The target was fructose-6-phosphate aldolase from Bacteroidota, possibly just one domain of it.

Target sequence: MYILKIKGNGKIPDHFQIRDEGFTLIAYFKSGNHATALKKCNLTDYETEFVHLISKIPYNEIIPLNFKK

Starting nanobody, numbered sequentially along the chain: QVQLQESGGGLVQPGGSLRLSCAASGFTLSKYQMSWVRQAPGEGREWVSSITYDDGRSYYDDSVKGRFTIARDNVKNTLYLLMDSLKSDDTAVYYCTTLYYDEYSGDPYDVWGQGTQVTVSS

A model of the two together, with the target as the first chain:
């Protein structure tokens, strides 16, 4: 699973993408909408870890996610 | 309409090289992060490579690092994948893809090409 933190460009807003191992979009969300996105991809238990991660990752990189129990 | 179309696939021997192309229509390719994804027969898709829209940084799956190069030509509005030192494990349909953002609707969606077949066999 991957997360991408994308910097906006003109009409494209700053956003996040969560993608599976096959690069299928699981979730798309603008800043601040992470709770709904995590619910849609069944990752609600990782919300705290997720919030910490997105504050530290660089823009535009493909970042592997490794959520642990 | 927004469209991606891959080409350049074919049959090649192990150790050979190919250049894949992905022509974009209806949008400016250089404004989007572009990706290559492949799918071998009977398997799931796997991410291969991406190039950023801002500074053109490139990222690769470990399985292709050092052998594949992602590039783009902004004049031709075309994405490339230069594949060297091909192995049988590289046999797959190769797709280019991006998350397209329609500024008028506000709902982004993935755009995928139809794919191009790469076959590496002795």
């Amino acid at each position: 699973m991957y997360i991408l933190k994308i910097k906006g460009n003109g009409k494209i807003p700053d956003h996040f993408q969560i993608r599976d191992e096959g690069f299928t979009l699981i979730a798309y969300f603008k800043s601040g909408n992470h709770a709904t996105a995590l619910k849609k991809c069944n990752l609600t238990d990782y919300e705290t870890e997720f919030v910490h991660l997105i504050s530290k990752i660089p823009y535009n990189e493909i970042i592997p996610l490794n959520f642990k129990k | 309409q927004v469209q991606l179309q891959e080409s350049g696939g074919g049959l090649v021997q192990p150790g050979g090289s190919l250049r894949l192309s992905c022509a974009a229509s209806g949008f400016t390719l250089s404004k989007y992060q572009m990706s290559w994804v492949r799918q071998a027969p009977g398997e799931g898709r796997e991410w291969v490579s991406s190039i950023t829209y801002d500074d053109g940084r490139s990222y690769y799956d470990d399985s292709v690092k050092g052998r594949f190069t992602i590039a783009r030509d902004n004049v031709k509005n075309t994405l490339y994948l230069l594949m060297d030192s091909l192995k049988s494990d590289d046999t797959a349909v190769y797709y280019c893809t991006t998350l397209y953002y329609d500024e008028y609707s506000g709902d982004p969606y993935d755009v995928w090409g139809q794919g191009t077949q790469v076959t590496v066999s002795s």

All structures and changes in binding described here were predicted by computation, not measured.

The first trial was Y101E, in the binder's CDR3 loop, and the takeaway was that predicted binding deteriorated. The original tyrosine had rested against the target's Lys11, Ile12 and Pro13, whereas the glutamate variant could not be placed on the target with confidence. A charged carboxylate was probably a poor substitute for a ring on this largely nonpolar stretch of loop. The starting sequence remained the working design.

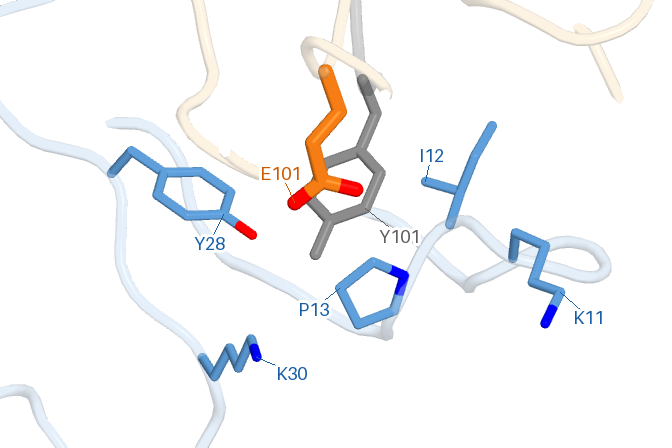
Y101E is laid onto the earlier design's pose, with the old side chain in gray, the new one in orange and target residues Lys11, Ile12, Pro13, Tyr28 and Lys30 in blue. Each close-up shows one of several predicted models, with close polar atoms joined by dashes; the text goes by what most predictions agree on, which may be fewer bonds.

With Y101F at the same position, modelled binding appeared enhanced. Phenylalanine kept the contacts with the target's Ile12 and Pro13, gave up Lys11, and reached His15 and Tyr28 on the strands, while the binder's Leu99 lost touch with that tyrosine. Removing the hydroxyl may have let the ring settle more snugly among the target's nonpolar and aromatic side chains. Y101F entered the working design.

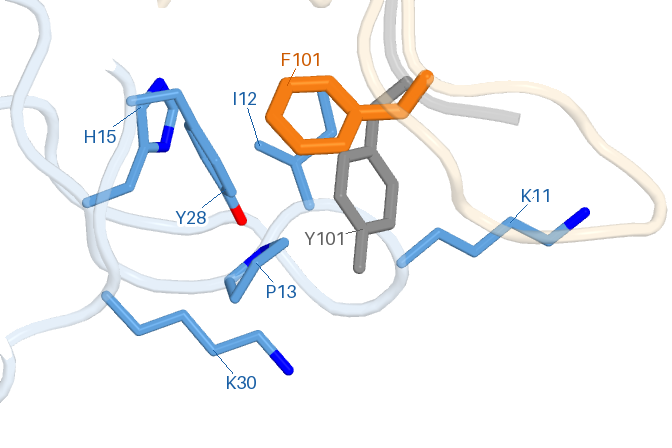
Y101F is shown with target residues Lys11, Ile12, Pro13, His15, Tyr28 and Lys30.

Introducing T52H in CDR2 left predicted binding about where it was. Threonine had leaned on the target's Asn60, and histidine did the same while adding a hydrogen bond to it. Polar groups must give up water to pair with each other, which may be why the extra bond brought no clear benefit. The working design kept its threonine.

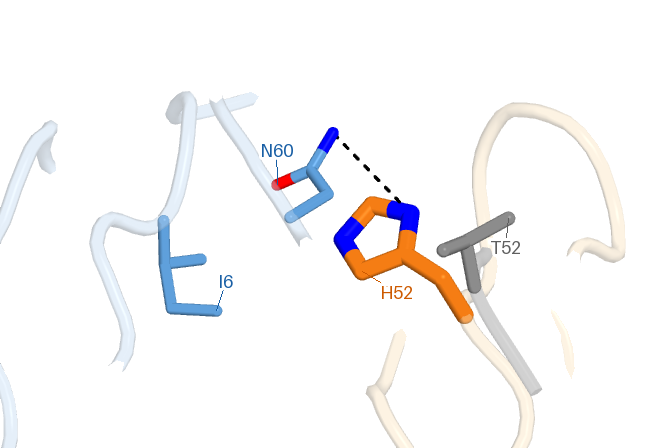
T52H is shown beside target residues Ile6 and Asn60.

Back in CDR3, F101R was predicted to be highly detrimental to binding. The phenyl ring had sat among the target's Ile12, Pro13, His15 and Tyr28, and with arginine in its place no reliable binding arrangement emerged. Charges of both signs had now fared poorly here, suggesting that this patch preferred an uncharged ring. Phe101 stayed in the binder.

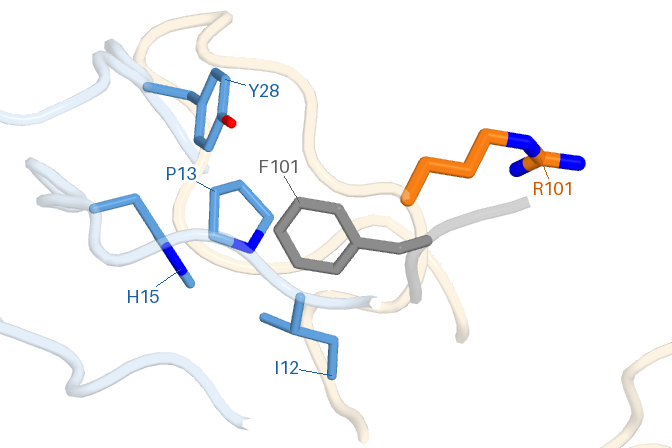
F101R is laid onto the earlier design's pose, next to target residues Ile12, Pro13, His15 and Tyr28.

The CDR2 substitution T52S was worth a look, because it improved predicted binding. Serine lay against the target's Asn60 just as threonine had, so the contacts did not explain the gain. Serine keeps the hydroxyl but lacks threonine's methyl branch, which might have eased the local fit of the loop. T52S joined Y101F in the working design.

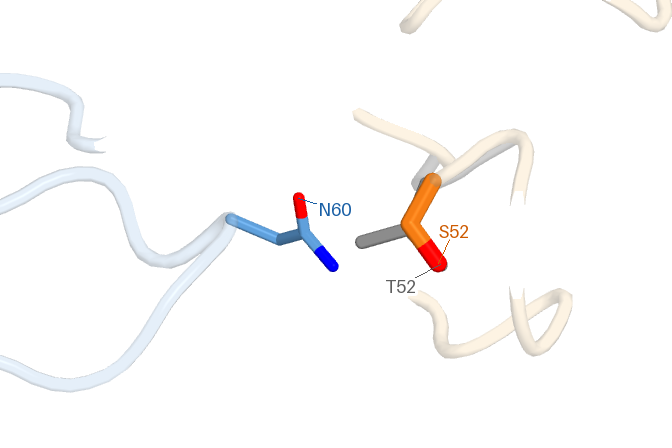
T52S is shown next to the target's Asn60.

For Q33Y, in CDR1, the takeaway was that computed binding improved. Glutamine had made a hydrogen bond to the backbone of the target's Asn60. Tyrosine preserved that bond and also pressed against Leu4, Ile6 and Asn60 itself. Its shape seemed well suited to the spot, offering a broad ring to cover hydrophobic strand residues along with a polar tip.

Elsewhere, the binder's Thr97 picked up a contact with the target's Phe23. The binder's Tyr53 lost its packing against target Lys7 and its hydrogen bond to the Gly8 backbone, and the binder's Tyr59 parted from target Ile62. Despite those losses, Q33Y was carried forward.

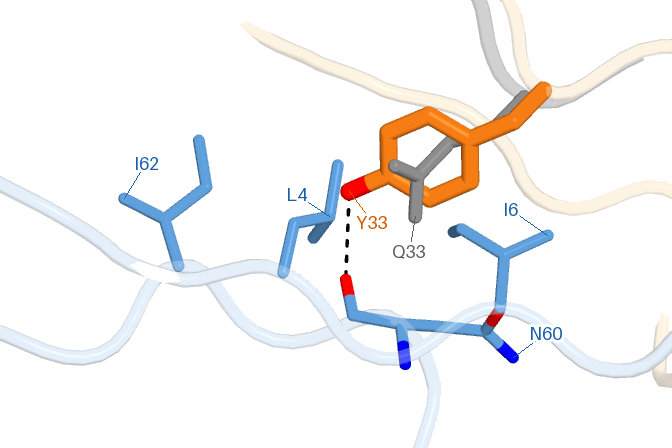
Q33Y is shown among target residues Leu4, Ile6, Asn60 and Ile62.

In the presence of K31D, also in CDR1, predicted binding appeared essentially unaffected. Both lysine and aspartate hydrogen-bonded to the target's Asn9 through their own backbone, and aspartate added a salt bridge to the target's Lys11. Water competes strongly for charges on a protein surface, so the new pair may have been worth little overall. The working design retained Lys31.

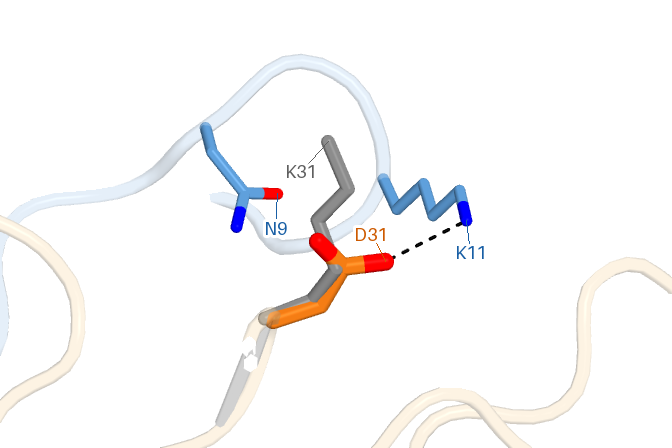
K31D is shown with target residues Asn9 and Lys11.

Introducing Y33L in CDR1 sharply lowered predicted binding. Leucine still touched the target's Ile6 but lost Leu4 and Asn60, including the backbone hydrogen bond. The binder's Trp47 gained a contact with target Tyr2, and its Tyr53 recovered the lost interactions with target Lys7 and Gly8, without making up the difference. Hydrophobic character alone was apparently not enough, and the substitution was dropped.

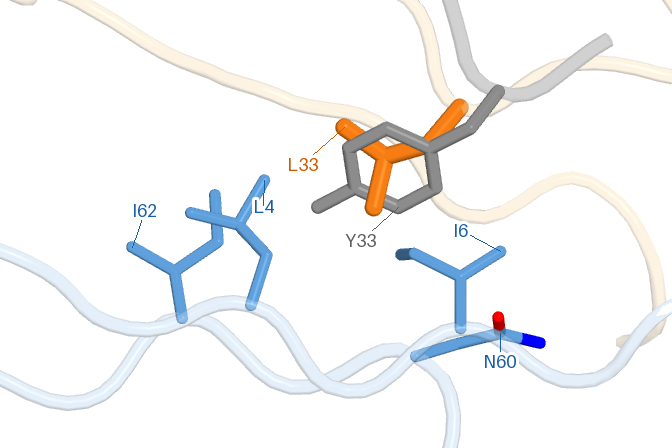
Y33L is shown near target residues Leu4, Ile6, Asn60 and Ile62.

Applied to the same working design, Y33P was predicted to be very damaging to binding. Of the tyrosine's partners on the target, proline reached only Ile6. The binder's Tyr53 again regained its interactions with target Lys7 and Gly8, but its framework residue Trp112 came away from target Phe23. Proline's compact ring probably could not span the site, and it may also have constrained the backbone. Tyrosine was retained.

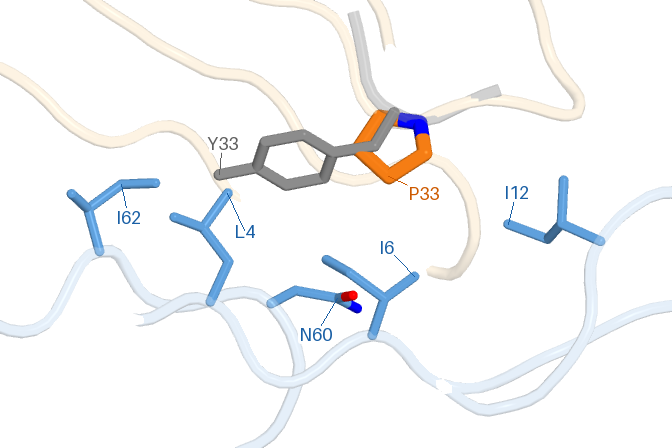
Y33P is shown with target residues Leu4, Ile6, Ile12, Asn60 and Ile62.

Y53G, in CDR2, deserved a look because it strengthened modelled binding. Tyrosine had hydrogen-bonded to the backbone of the target's Lys7 and rested on Asn9, whereas glycine used its own backbone to bond with Asn9. Nearby, the binder's Asp54 came to lie against target Lys7, and the binder's Lys31 traded its backbone hydrogen bond to Asn9 for a packing contact.

Removing a bulky side chain and freeing the backbone may have allowed CDR2 to fit this target loop more closely. Y53G became part of the working design, alongside Q33Y, T52S and Y101F.

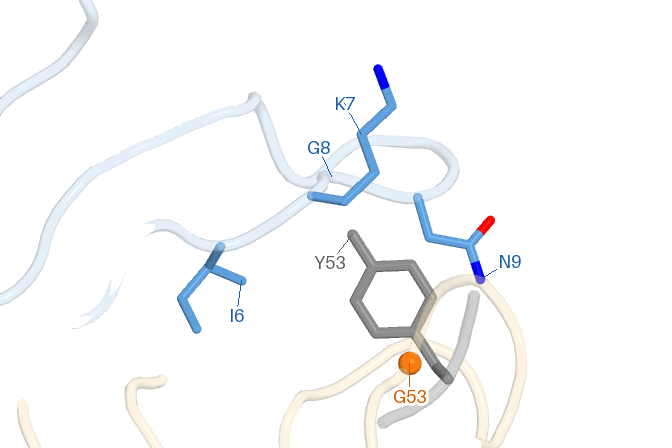
Y53G is shown beside target residues Ile6, Lys7, Gly8 and Asn9.

The verdict on D110A, in CDR3, was that predicted binding deteriorated severely. Aspartate had formed a salt bridge with the target's Arg19, and the alanine variant yielded no trustworthy pose. Alanine offers neither a charge nor a side-chain hydrogen bond to an arginine, so the likely cause was the loss of an anchoring ion pair. The binder kept Asp110.

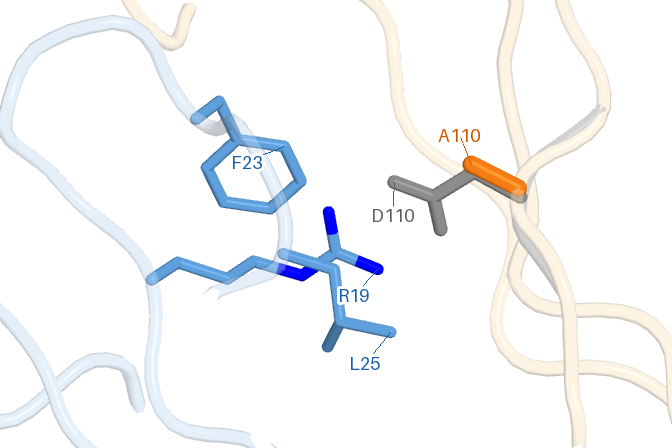
D110A is laid onto the earlier design's pose, near target residues Arg19, Phe23 and Leu25.

With F101L in CDR3, computed binding appeared greatly diminished. Leucine maintained contact with the target's Ile12, Pro13 and Tyr28 but missed His15, and the binder's Lys31 slipped off target Asn9. Since leucine is also hydrophobic, the result suggested that the reach and flat face of an aromatic ring mattered here. Phenylalanine remained in the working design.

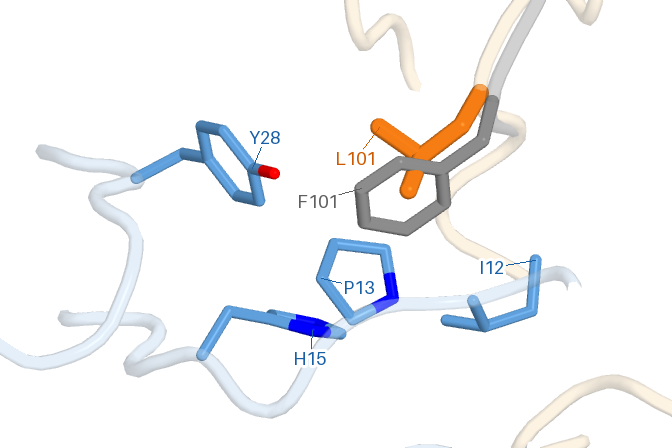
F101L is shown among target residues Ile12, Pro13, His15 and Tyr28.

Introducing Y33N in CDR1 lowered predicted binding by a wide margin. Asparagine touched the target's Ile6 and hydrogen-bonded to Asn60, but lacked tyrosine's packing against Leu4 and Asn60. The binder's Ser52 gained its own hydrogen bond to Asn60, while its Lys31 and Gly53 both lost their hold on target Asn9. Polar contacts seemingly could not replace the surface covered by the ring, and the working design was unchanged.

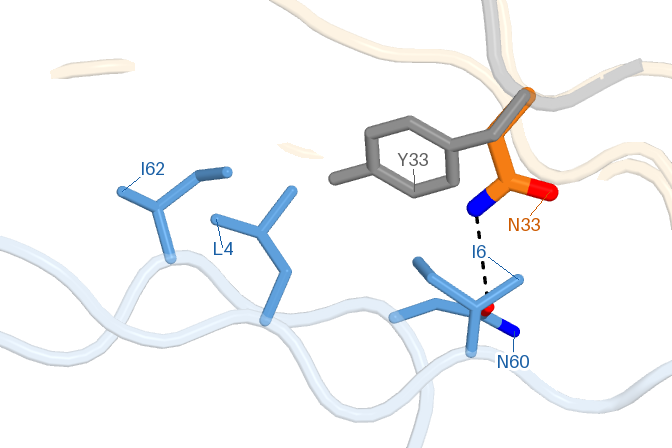
Y33N is shown with target residues Leu4, Ile6, Asn60 and Ile62.

In CDR2, S52G was predicted to be strongly detrimental to binding. Serine had sat against the target's Asn60, but glycine made no consistent contact with the target, and the binder shifted its pose. Threonine, histidine and serine had all reached Asn60, so some side chain may have been needed here to steady the loop, especially with another glycine now next door. The binder's Ser52 was kept.

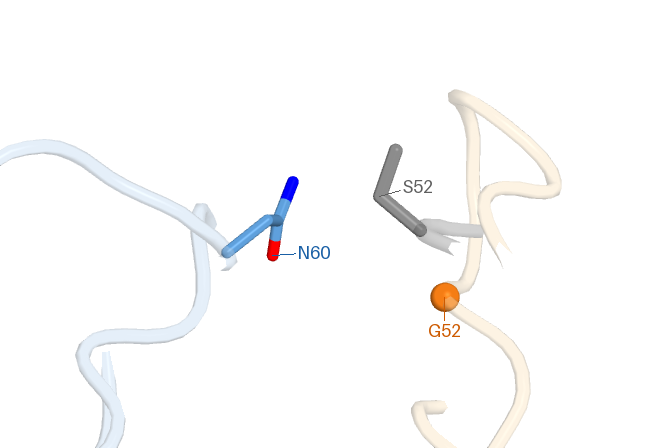
S52G is shown beside the target's Asn60.

The CDR1 substitution Y33A was worth a look, because it badly impaired predicted binding. Where tyrosine had stretched across the target's Leu4, Ile6 and Asn60, alanine only grazed Ile6. The binder's Lys31 regained a backbone hydrogen bond to target Asn9, but its Gly53 lost one, and its Trp112 separated from target Phe23. A methyl group presumably left most of the site unfilled, and the variant was set aside.

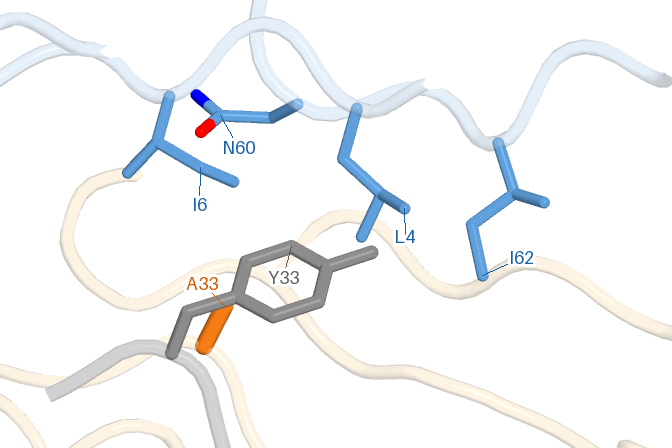
Y33A is shown near target residues Leu4, Ile6, Asn60 and Ile62.

For Y33M, the takeaway was a steep decline in modelled binding. Methionine was long enough to touch the target's Ile6 and Asn60, but it missed Leu4 and lacked tyrosine's hydrogen bond. The binder's Tyr59 bonded to the Asn60 backbone instead, while its Lys31 and Gly53 let go of target Asn9 and its Asp54 left target Lys7. A flexible chain appeared to be no substitute for a rigid ring with a hydroxyl, so tyrosine stayed.

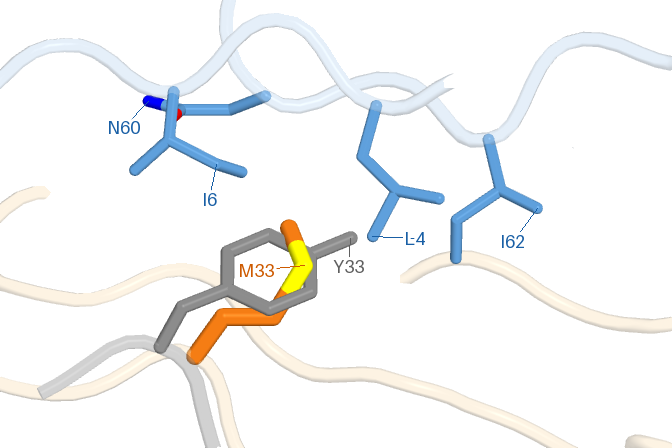
Y33M is shown among target residues Leu4, Ile6, Asn60 and Ile62.

In the presence of Y33T, predicted binding appeared much weaker. Threonine contacted only Ile6 on the target, giving up Leu4 and Asn60. As in the asparagine variant, the binder's Ser52 gained a hydrogen bond to Asn60, and its Lys31 and Gly53 lost their contacts with target Asn9. Threonine has a hydroxyl, but probably held it too close to the backbone to do tyrosine's job. The substitution was not kept.

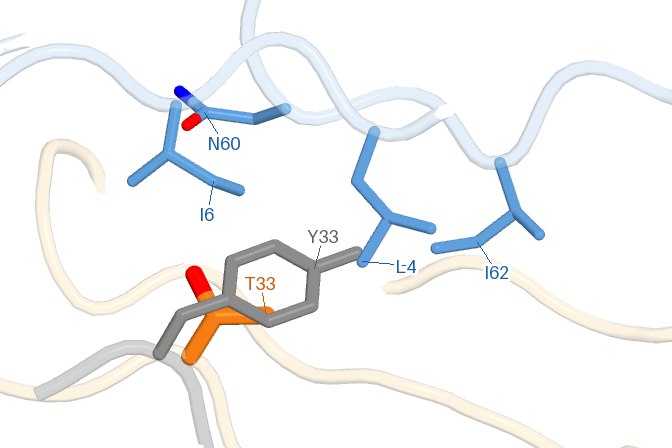
Y33T is shown with target residues Leu4, Ile6, Asn60 and Ile62.

The best design overall carried Q33Y, T52S, Y53G and Y101F. It was predicted to bind far better than the starting nanobody, and its interface was modelled with confidence.

Final sequence: QVQLQESGGGLVQPGGSLRLSCAASGFTLSKYYMSWVRQAPGEGREWVSSISGDDGRSYYDDSVKGRFTIARDNVKNTLYLLMDSLKSDDTAVYYCTTLYFDEYSGDPYDVWGQGTQVTVSS

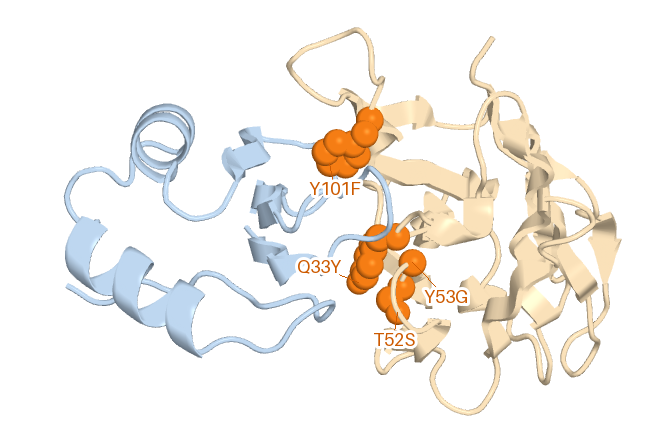
The whole final complex is shown with the target in pale blue, the binder in pale orange and the side chains that differ from the start as orange spheres.

Taken together, the predictions favored an interface carried by aromatic rings at binder positions 33 and 101 and an acidic side chain at 110. Tyrosine at 33 covered the target's Leu4 and Ile6 while bonding to the Asn60 backbone. Phenylalanine at 101 fitted among the target's Ile12, Pro13, His15 and Tyr28, and aspartate at 110 paired with its Arg19. In CDR2 they favored small residues, with serine at 52 against target Asn60 and glycine at 53 beside target Asn9. The binder's Ser35, Val37, Trp47, Thr97 and Trp112 also surrounded the target's Phe23 in the final model, although no trial varied them.

The predictions argued against a charged or aliphatic side chain at binder position 101, a smaller or nonaromatic one at 33, glycine at 52, and removal of the carboxylate at 110. Adding a salt bridge at 31 or a hydrogen bond at 52 made little difference. What they favored most was keeping the rings well seated on the target's nonpolar patches and its Arg19 paired with a negative charge.